Target: Fimbrial protein from Enterobacteriaceae

Target sequence: MGQKVDLGKWASNYFTGTGFETTKTPFHIKVKDCPASVTTVAVLFDGARDQSDNSLLAINGGASGVAIKLYEHDRSTAVSLGKTSAKQTVTPGTSGGTGSADLEFYADYISTAATVTAGKADGTANFNMIYN

Starting minibinder sequence: GATLAPKNDDVEVIEMEFDFRKNSLSLIYRRKGSSKERRATLRRNGDDAEVDIDDDDSPLFSVTKSKSSFAGKGSAQFGPFVFRPSDDDAFFNQ

This is the structural model for those sequences.
Amino acid sequence: MGQKVDLGKWASNYFTGTGFETTKTPFHIKVKDCPASVTTVAVLFDGARDQSDNSLLAINGGASGVAIKLYEHDRSTAVSLGKTSAKQTVTPGTSGGTGSADLEFYADYISTAATVTAGKADGTANFNMIYN
Amino acid sequence: GATLAPKNDDVEVIEMEFDFRKNSLSLIYRRKGSSKERRATLRRNGDDAEVDIDDDDSPLFSVTKSKSSFAGKGSAQFGPFVFRPSDDDAFFNQ
């Protein structure tokens, strides 16, 4: 079990059709010790894909009709799994080689079917750091 | 790539920190029932991977290696993030 991102508690009847989303939850990757030549960083997220919509992370377990959607820091631009995210600017440090960033993203549940059924709904994503 | 992850709920990860200079990912974590922040670090050096985990907590973590399909300017693969509901039962029946 890696870093947990708690997406909240939801009733199955919250989803009244396909494309309904829960509240967005932030998650972070902190970056430090960037050399001066590194001025932007981004993230490549990937993981198992939802069978009905390959742009979404699959859940694992018993729930059906729901998947996980990732968003950029703006809370509206979807993260493309398997592709580099939007770049975020590194904050220079007080000396060379001390640049830092706090990379914020969002996640929610999204319905992929008209009916969502109860059950476990864990999903996972791995990531690579991408830089200029 | 390489991953470093807790085996179970006895460890709560509170932060992920990537150190560009060291090419390392650190998990800042607490053990269940403790407020003490501890650190588990996976560092890559070429093909090598080093693991440094506080307080003899190594048995609480798993380390895996996998090849990233990524080509270009980037780190090894790290993770995972686990997205989950507040309770073990995600979408309860009404």
């Amino acid at each position: 079990m890696g870093q947990k991102v708690d997406l909240g508690k939801w009733a199955s009847n919250y989803f009244t059709g396909t494309g309904f989303e829960t509240t967005k939850t932030p998650f972070h990757i902190k970056v430090k010790d960037c050399p001066a030549s590194v001025t932007t960083v981004a993230v490549l997220f990937d993981g198992a894909r939802d069978q009905s919509d390959n742009s979404l992370l699959a859940i694992n377990g018993g729930a059906s009709g729901v998947a996980i959607k990732l968003y950029e820091h703006d809370r509206s631009t979807a993260v493309s799994l398997g592709k580099t995210s939007a770049k975020q600017t590194v904050t220079p440090g007080t000396s060379g080689g001390t640049g830092s960033a706090d990379l914020e993203f969002y996640a929610d549940y999204i319905s992929t079917a008209a009916t969502v059924t109860a059950g476990k709904a864990d999903g996972t994503a791995n990531f690579n750091m991408i830089y200029n | 790539g390489a991953t470093l992850a807790p085996k179970n709920d006895d460890v709560e990860v509170i932060e992920m920190e990537f150190d560009f200079r060291k090419n390392s990912l650190s998990l800042i974590y607490r053990r269940k029932g403790s407020s003490k922040e501890r650190r588990a670090t996976l560092r890559r050096n070429g093909d090598d991977a080093e693991v440094d985990i506080d307080d003899d907590d190594s048995p609480l973590f798993s380390v895996t290696k996998s090849k990233s399909s990524f080509a270009g300017k980037g780190s090894a693969q790290f993770g995972p993030f686990v997205f989950r509901p507040s309770d073990d039962d995600a979408f309860f029946n009404q």

All structures and binding effects described here were predicted by computation, and none is an experimental result.

## Mutant 1: P6A and F20M

The binder's P6 lay against target M1 and G2, and its loop residue F20 rested on target C34, P35, V38 and Y131. Predicted affinity increased, and both mutations were carried forward. A6 kept only the backbone hydrogen bond to target M1, while M20 retained the phenylalanine's contacts and also reached target V41. Flexible methionine may have fitted this hydrophobic patch better than a rigid ring, although the two mutations were not tested separately.

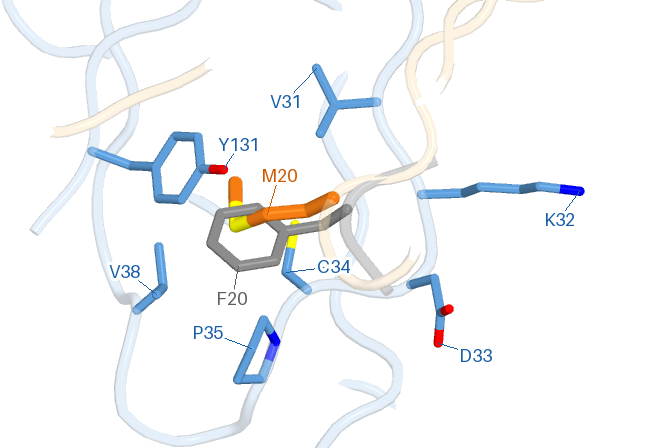
F20M near target C34, P35, V38 and Y131, with the old side chain in gray, the new one in orange and target residues in blue. The close-ups each come from a single predicted structure, whose polar contacts are dashed; some don't hold up in repeat predictions, and the text doesn't count them.

## Mutant 2: P85I and D87Q

In the binder loop after strand 8, P85 contacted target A121 and D87 formed a salt bridge with target K9. The pair decreased predicted affinity and was dropped. I85 touched target G8 instead, and neutral Q87 only grazed target K120. Losing the charge pair or the proline's restraint on the loop could have been responsible.

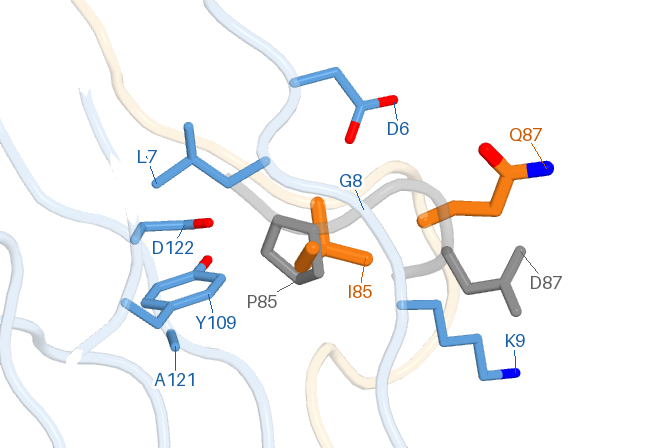
P85I and D87Q with target G8, K9, Y109 and A121.

## Mutant 3: F18L and K73Y

Binder F18, on strand 2, sat against target M129 and Y131, while K73 made only glancing contact with target residues 129 to 132. Predicted affinity decreased sharply, so neither mutation was kept. L18 preserved the backbone bonds to target K30 and K32 but exchanged Y131 for V31, and Y73 met target L44. The lost aromatic contact was a plausible cause, though Y73 may have contributed.

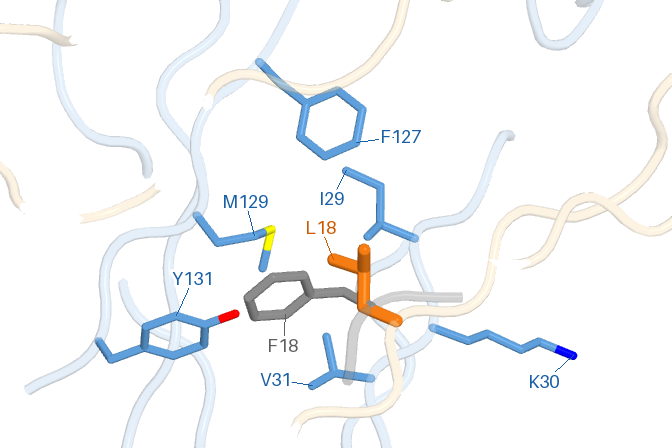
F18L among target I29, V31, F127, M129 and Y131.

## Mutant 4: F18Y and F91Y

Binder F18 was changed again, together with F91, a tail residue nestled among target W10, F15, V66, Y109 and their neighbours. Predicted affinity was essentially unchanged, and the best design so far remained mutant 1. Y18 kept the ring's contacts and added a hydrogen bond to target Y131. Y91 left its pocket for target G119, but binder F92 took over target F15, V66 and Y109, which may have compensated.

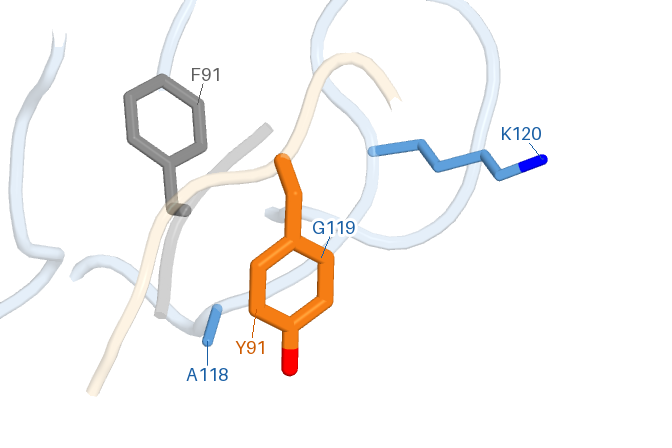
F91Y near target A118, G119 and K120, with the old binder laid onto the new pose.

## Mutant 5: V13A and F81K

The binder's V13 touched target Q3, and F81, on strand 8, was lodged among target F27, I29, F45 and F127. A large decrease in predicted affinity followed, and the mutant was discarded. The pose shifted, leaving K81 beside target K9 and W10, and A13 bonded through its backbone to target K4. Burying a charge among hydrophobic residues is costly, so F81K was the likelier cause.

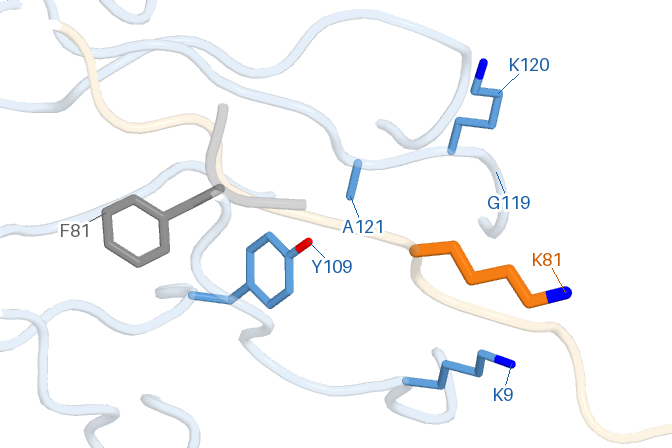
F81K near target K9, Y109 and K120, with the old binder laid onto the new pose.

## Mutant 6: P80M and F83T

Binder P80 contacted target G2 and Q3, while F83 filled a pocket formed by target V5, L7, F27, L57, I68, L70 and A107. Predicted affinity decreased, and both mutations were set aside. In a shifted pose, M80 occupied much of the site that binder F81 had held, and T83 made little contact. Small, polar threonine probably could not replace the buried ring.

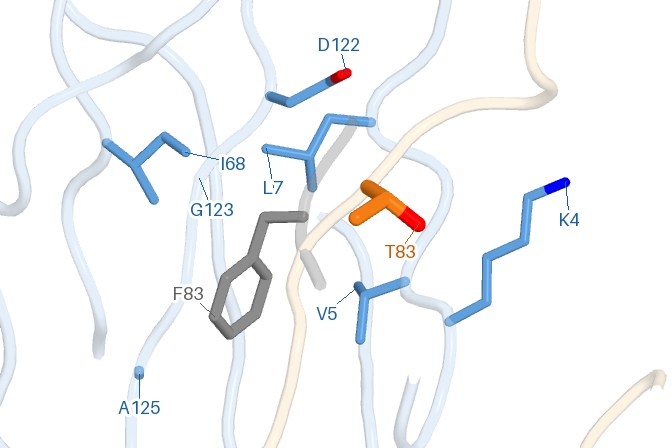
F83T with target V5, L7, I68 and G123.

## Mutant 7: A5G and Q94M

These mutations lay near the binder's two ends, where A5 touched target M1 and Q94 touched target N13. There was no appreciable change in predicted affinity, so mutant 1 stayed in place. G5 largely lost its contact, whereas M94 added one with target A11. These peripheral changes may have been unimportant or may have cancelled out.

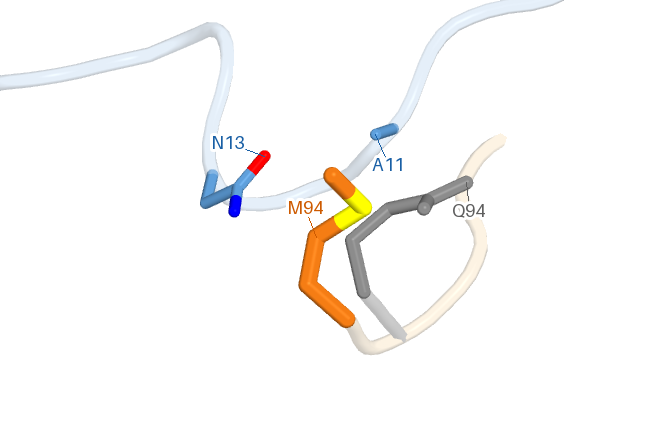
Q94M beside target A11 and N13.

## Mutant 8: M16Q and G79S

On binder strand 2, M16 lay against target Q3 and F127 and made a backbone bond to target K30; binder G79 merely skimmed target N126 and F127. This pair increased predicted affinity and became part of the best design so far. Q16 gave up F127 and K30 but hydrogen-bonded to target Q3, as did the backbone of binder I14. S79 made little contact. Better polar pairing around target Q3 may have helped, as may serine's lower flexibility relative to glycine.

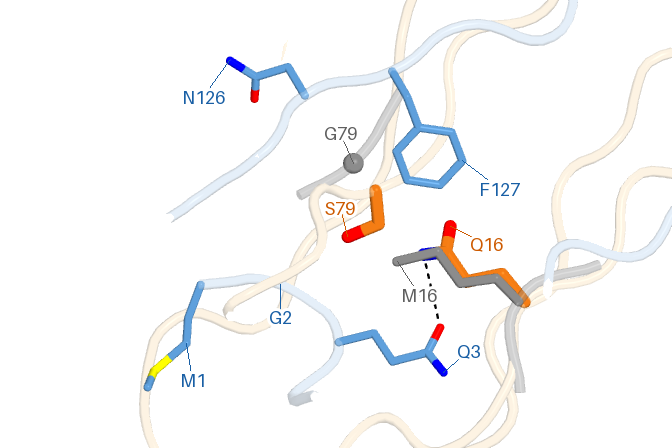
M16Q and G79S with target M1, G2, Q3, N126 and F127.

## Mutant 9: G74F

G74, on binder strand 7, made a backbone hydrogen bond with target Y131. Phenylalanine here decreased predicted affinity and was not retained. The new ring lay against Y131, but the backbone bond disappeared, and binder F18 lost target V31. The bulk probably interfered with close pairing of the strands.

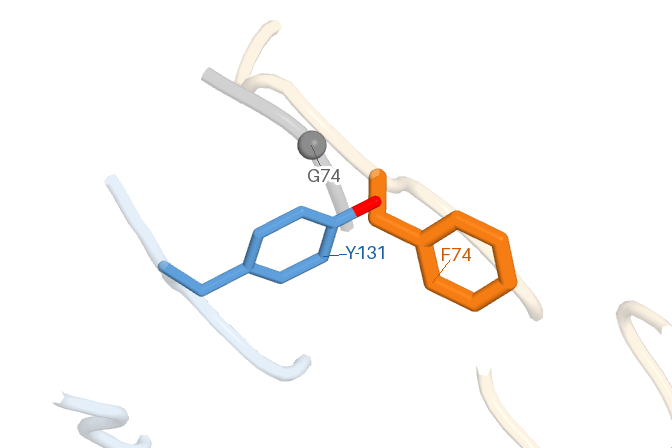
G74F next to target Y131.

## Mutant 10: A6P

Binder A6, whose only contact was a backbone bond to target M1, was returned to the original proline. Predicted affinity increased, making this the best design so far. P6 kept the bond and again rested against target M1 and G2, perhaps also stiffening the binder's first strand. In hindsight, the gain in mutant 1 probably came from F20M.

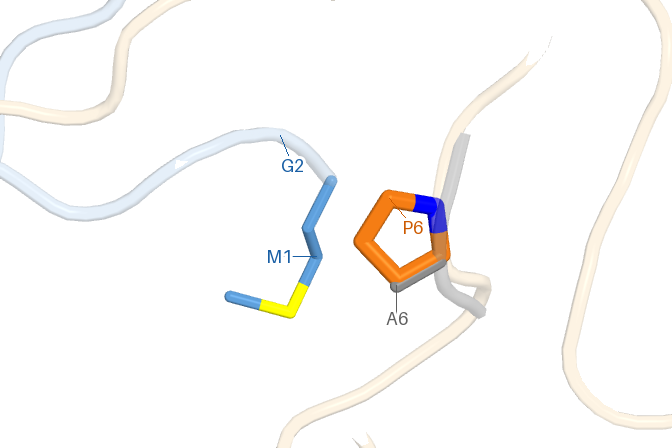
A6P beside target M1 and G2.

## Mutant 11: R39H and A76P

Binder R39 had no lasting contact with the target, while A76, on strand 7, shared a backbone hydrogen bond with target M129. The mutant was rejected because predicted affinity decreased. Neither new residue held steady contact with the target. Proline has no backbone NH and suits strand pairing poorly, which pointed to A76P, although R39H could have affected the binder's own fold.

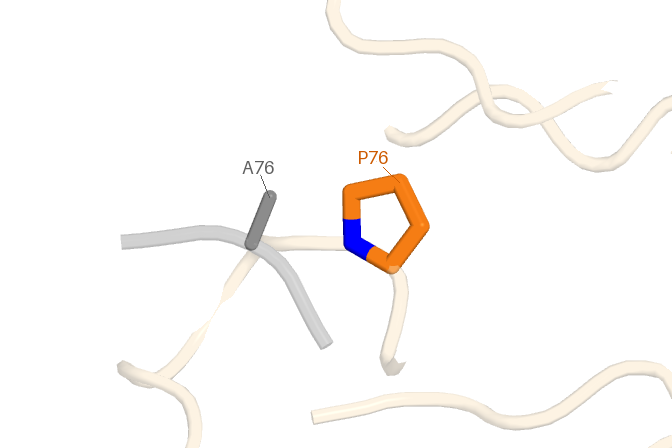
A76P, with the old binder laid onto the new pose and no target residue close enough to draw.

## Mutant 12: F83K and Q94L

The binder's F83 occupied the pocket around target L7, F27 and I68, and Q94 only brushed target A11 and N13. Predicted affinity decreased steeply, and mutant 10 remained the best design so far. The pose changed, and neither K83 nor L94 settled against the target. Since position 94 had tolerated methionine, the likelier cause was replacing a buried ring with a charge.

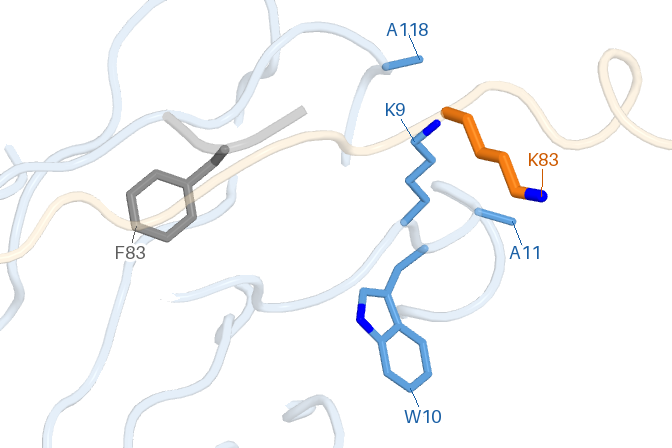
F83K near target K9, W10, A11 and A118, with the old binder laid onto the new pose.

## Mutant 13: E15D

E15, on binder strand 2, formed a salt bridge with target K30. Shortening it to aspartate decreased predicted affinity, so glutamate stayed. D15 still made the salt bridge, and the local contacts did not explain the result. Aspartate's weaker preference for strands may have mattered; farther away, binder P6 lost its bond to target M1 and binder D87 its salt bridge with target K9.

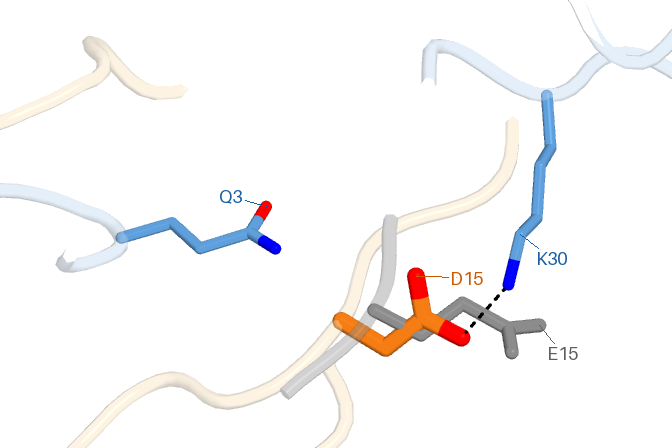
E15D with target Q3 and K30.

## Mutant 14: Q16N

Binder Q16, hydrogen-bonded to target Q3, was shortened by one methylene group. The decrease in predicted affinity was large, and the mutation was dropped. N16 kept the bond to Q3 and even added contacts with target K30 and F127, while binder M20, R21 and K73 lost some of theirs. The contacts hardly accounted for so large an effect. Asparagine, like aspartate, may have suited this strand poorly.

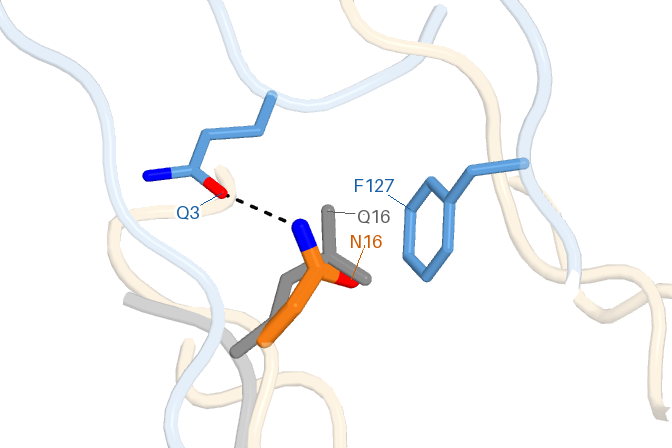
Q16N with target Q3 and F127.

## Mutant 15: R21T

In the binder loop after strand 2, R21 formed a salt bridge with target D33 and a hydrogen bond to the backbone of target G97. With threonine, predicted affinity decreased, and arginine was retained. T21 still hydrogen-bonded to the D33 backbone but lost both the salt bridge and G97. The site apparently favored arginine's charge and reach.

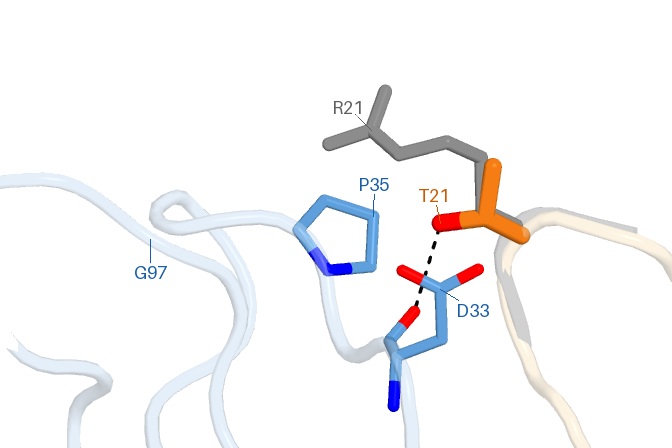
R21T near target D33, P35 and G97.

## Mutant 16: N8Y and S79N

Both binder loop residues were at the fringe of the interface, N8 near target M1 and S79 near target G2, Q3 and F127. Together the mutations decreased predicted affinity and were not adopted. Y8 found no steady partner, and N79 remained marginal. Binder P6 lost target M1 and G2, and binder D9 lost its salt bridge with target K4, suggesting a disturbance around the target's N-terminus.

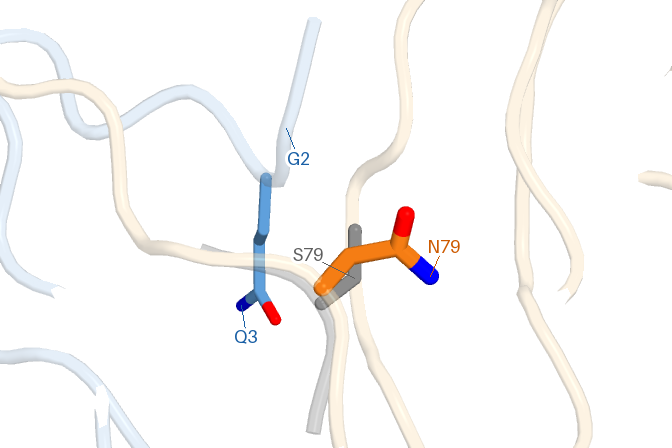
S79N near target G2 and Q3.

## Mutant 17: E15F and E17K

Binder E15 and E17 formed salt bridges with target K30 and K32, respectively. Predicted affinity decreased, and the glutamates were kept. F15 and K17 still lay against these lysines, but both salt bridges were gone. Losing charge complementarity and placing a positive residue beside the target's lysines probably explained the decrease.

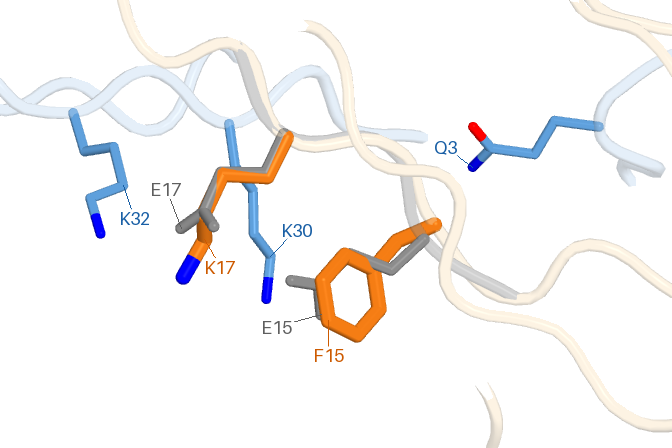
E15F and E17K with target Q3, K30 and K32.

## What the predictions favor

The best design overall was mutant 10, which differed from the start by M16Q, F20M and G79S. Its predicted affinity showed a large increase over the starting design, and its interface was modelled with confidence.

Final sequence: GATLAPKNDDVEVIEQEFDMRKNSLSLIYRRKGSSKERRATLRRNGDDAEVDIDDDDSPLFSVTKSKSSFAGKGSAQFSPFVFRPSDDDAFFNQ

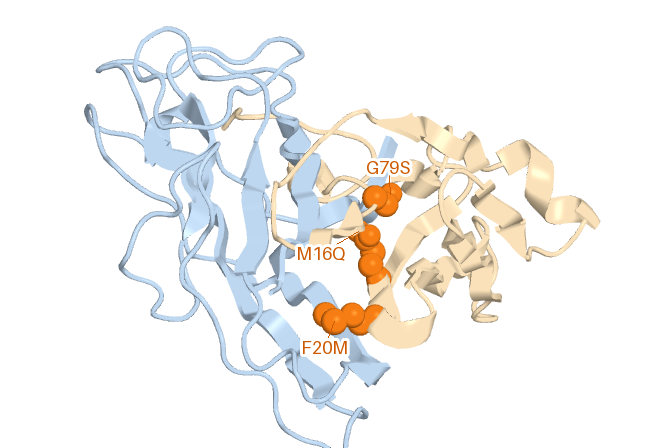
The final complex, with the target in pale blue, the binder in pale orange and side chains that differ from the start as orange spheres.

The predictions favor a binder that pairs its strands with the target's and buries large hydrophobic side chains between them. Binder strand 8 ran between target Q3 to L7 and G123 to A125, inserting F81 and F83 into hydrophobic pockets. Mutants with lysine at either position, or threonine at 83, shifted pose and lost predicted affinity.

Along binder strand 2 and the following loop, the favored residues were glutamates at 15 and 17 facing target K30 and K32, glutamine at 16 beside target Q3, an aromatic ring at 18 against target Y131, methionine at 20 near target P35 and V38, and arginine at 21 for target D33. Proline was preferred to alanine at binder position 6, and keeping P85 and D87 together was also favored, whereas the binder's C-terminal tail was more tolerant.

The predictions argue against shortening binder residues 15 and 16 to aspartate or asparagine, even when their contacts survive. They also discourage giving up the salt bridges, or placing bulk at binder position 74 or proline at 76, where the backbone pairs with target Y131 and M129.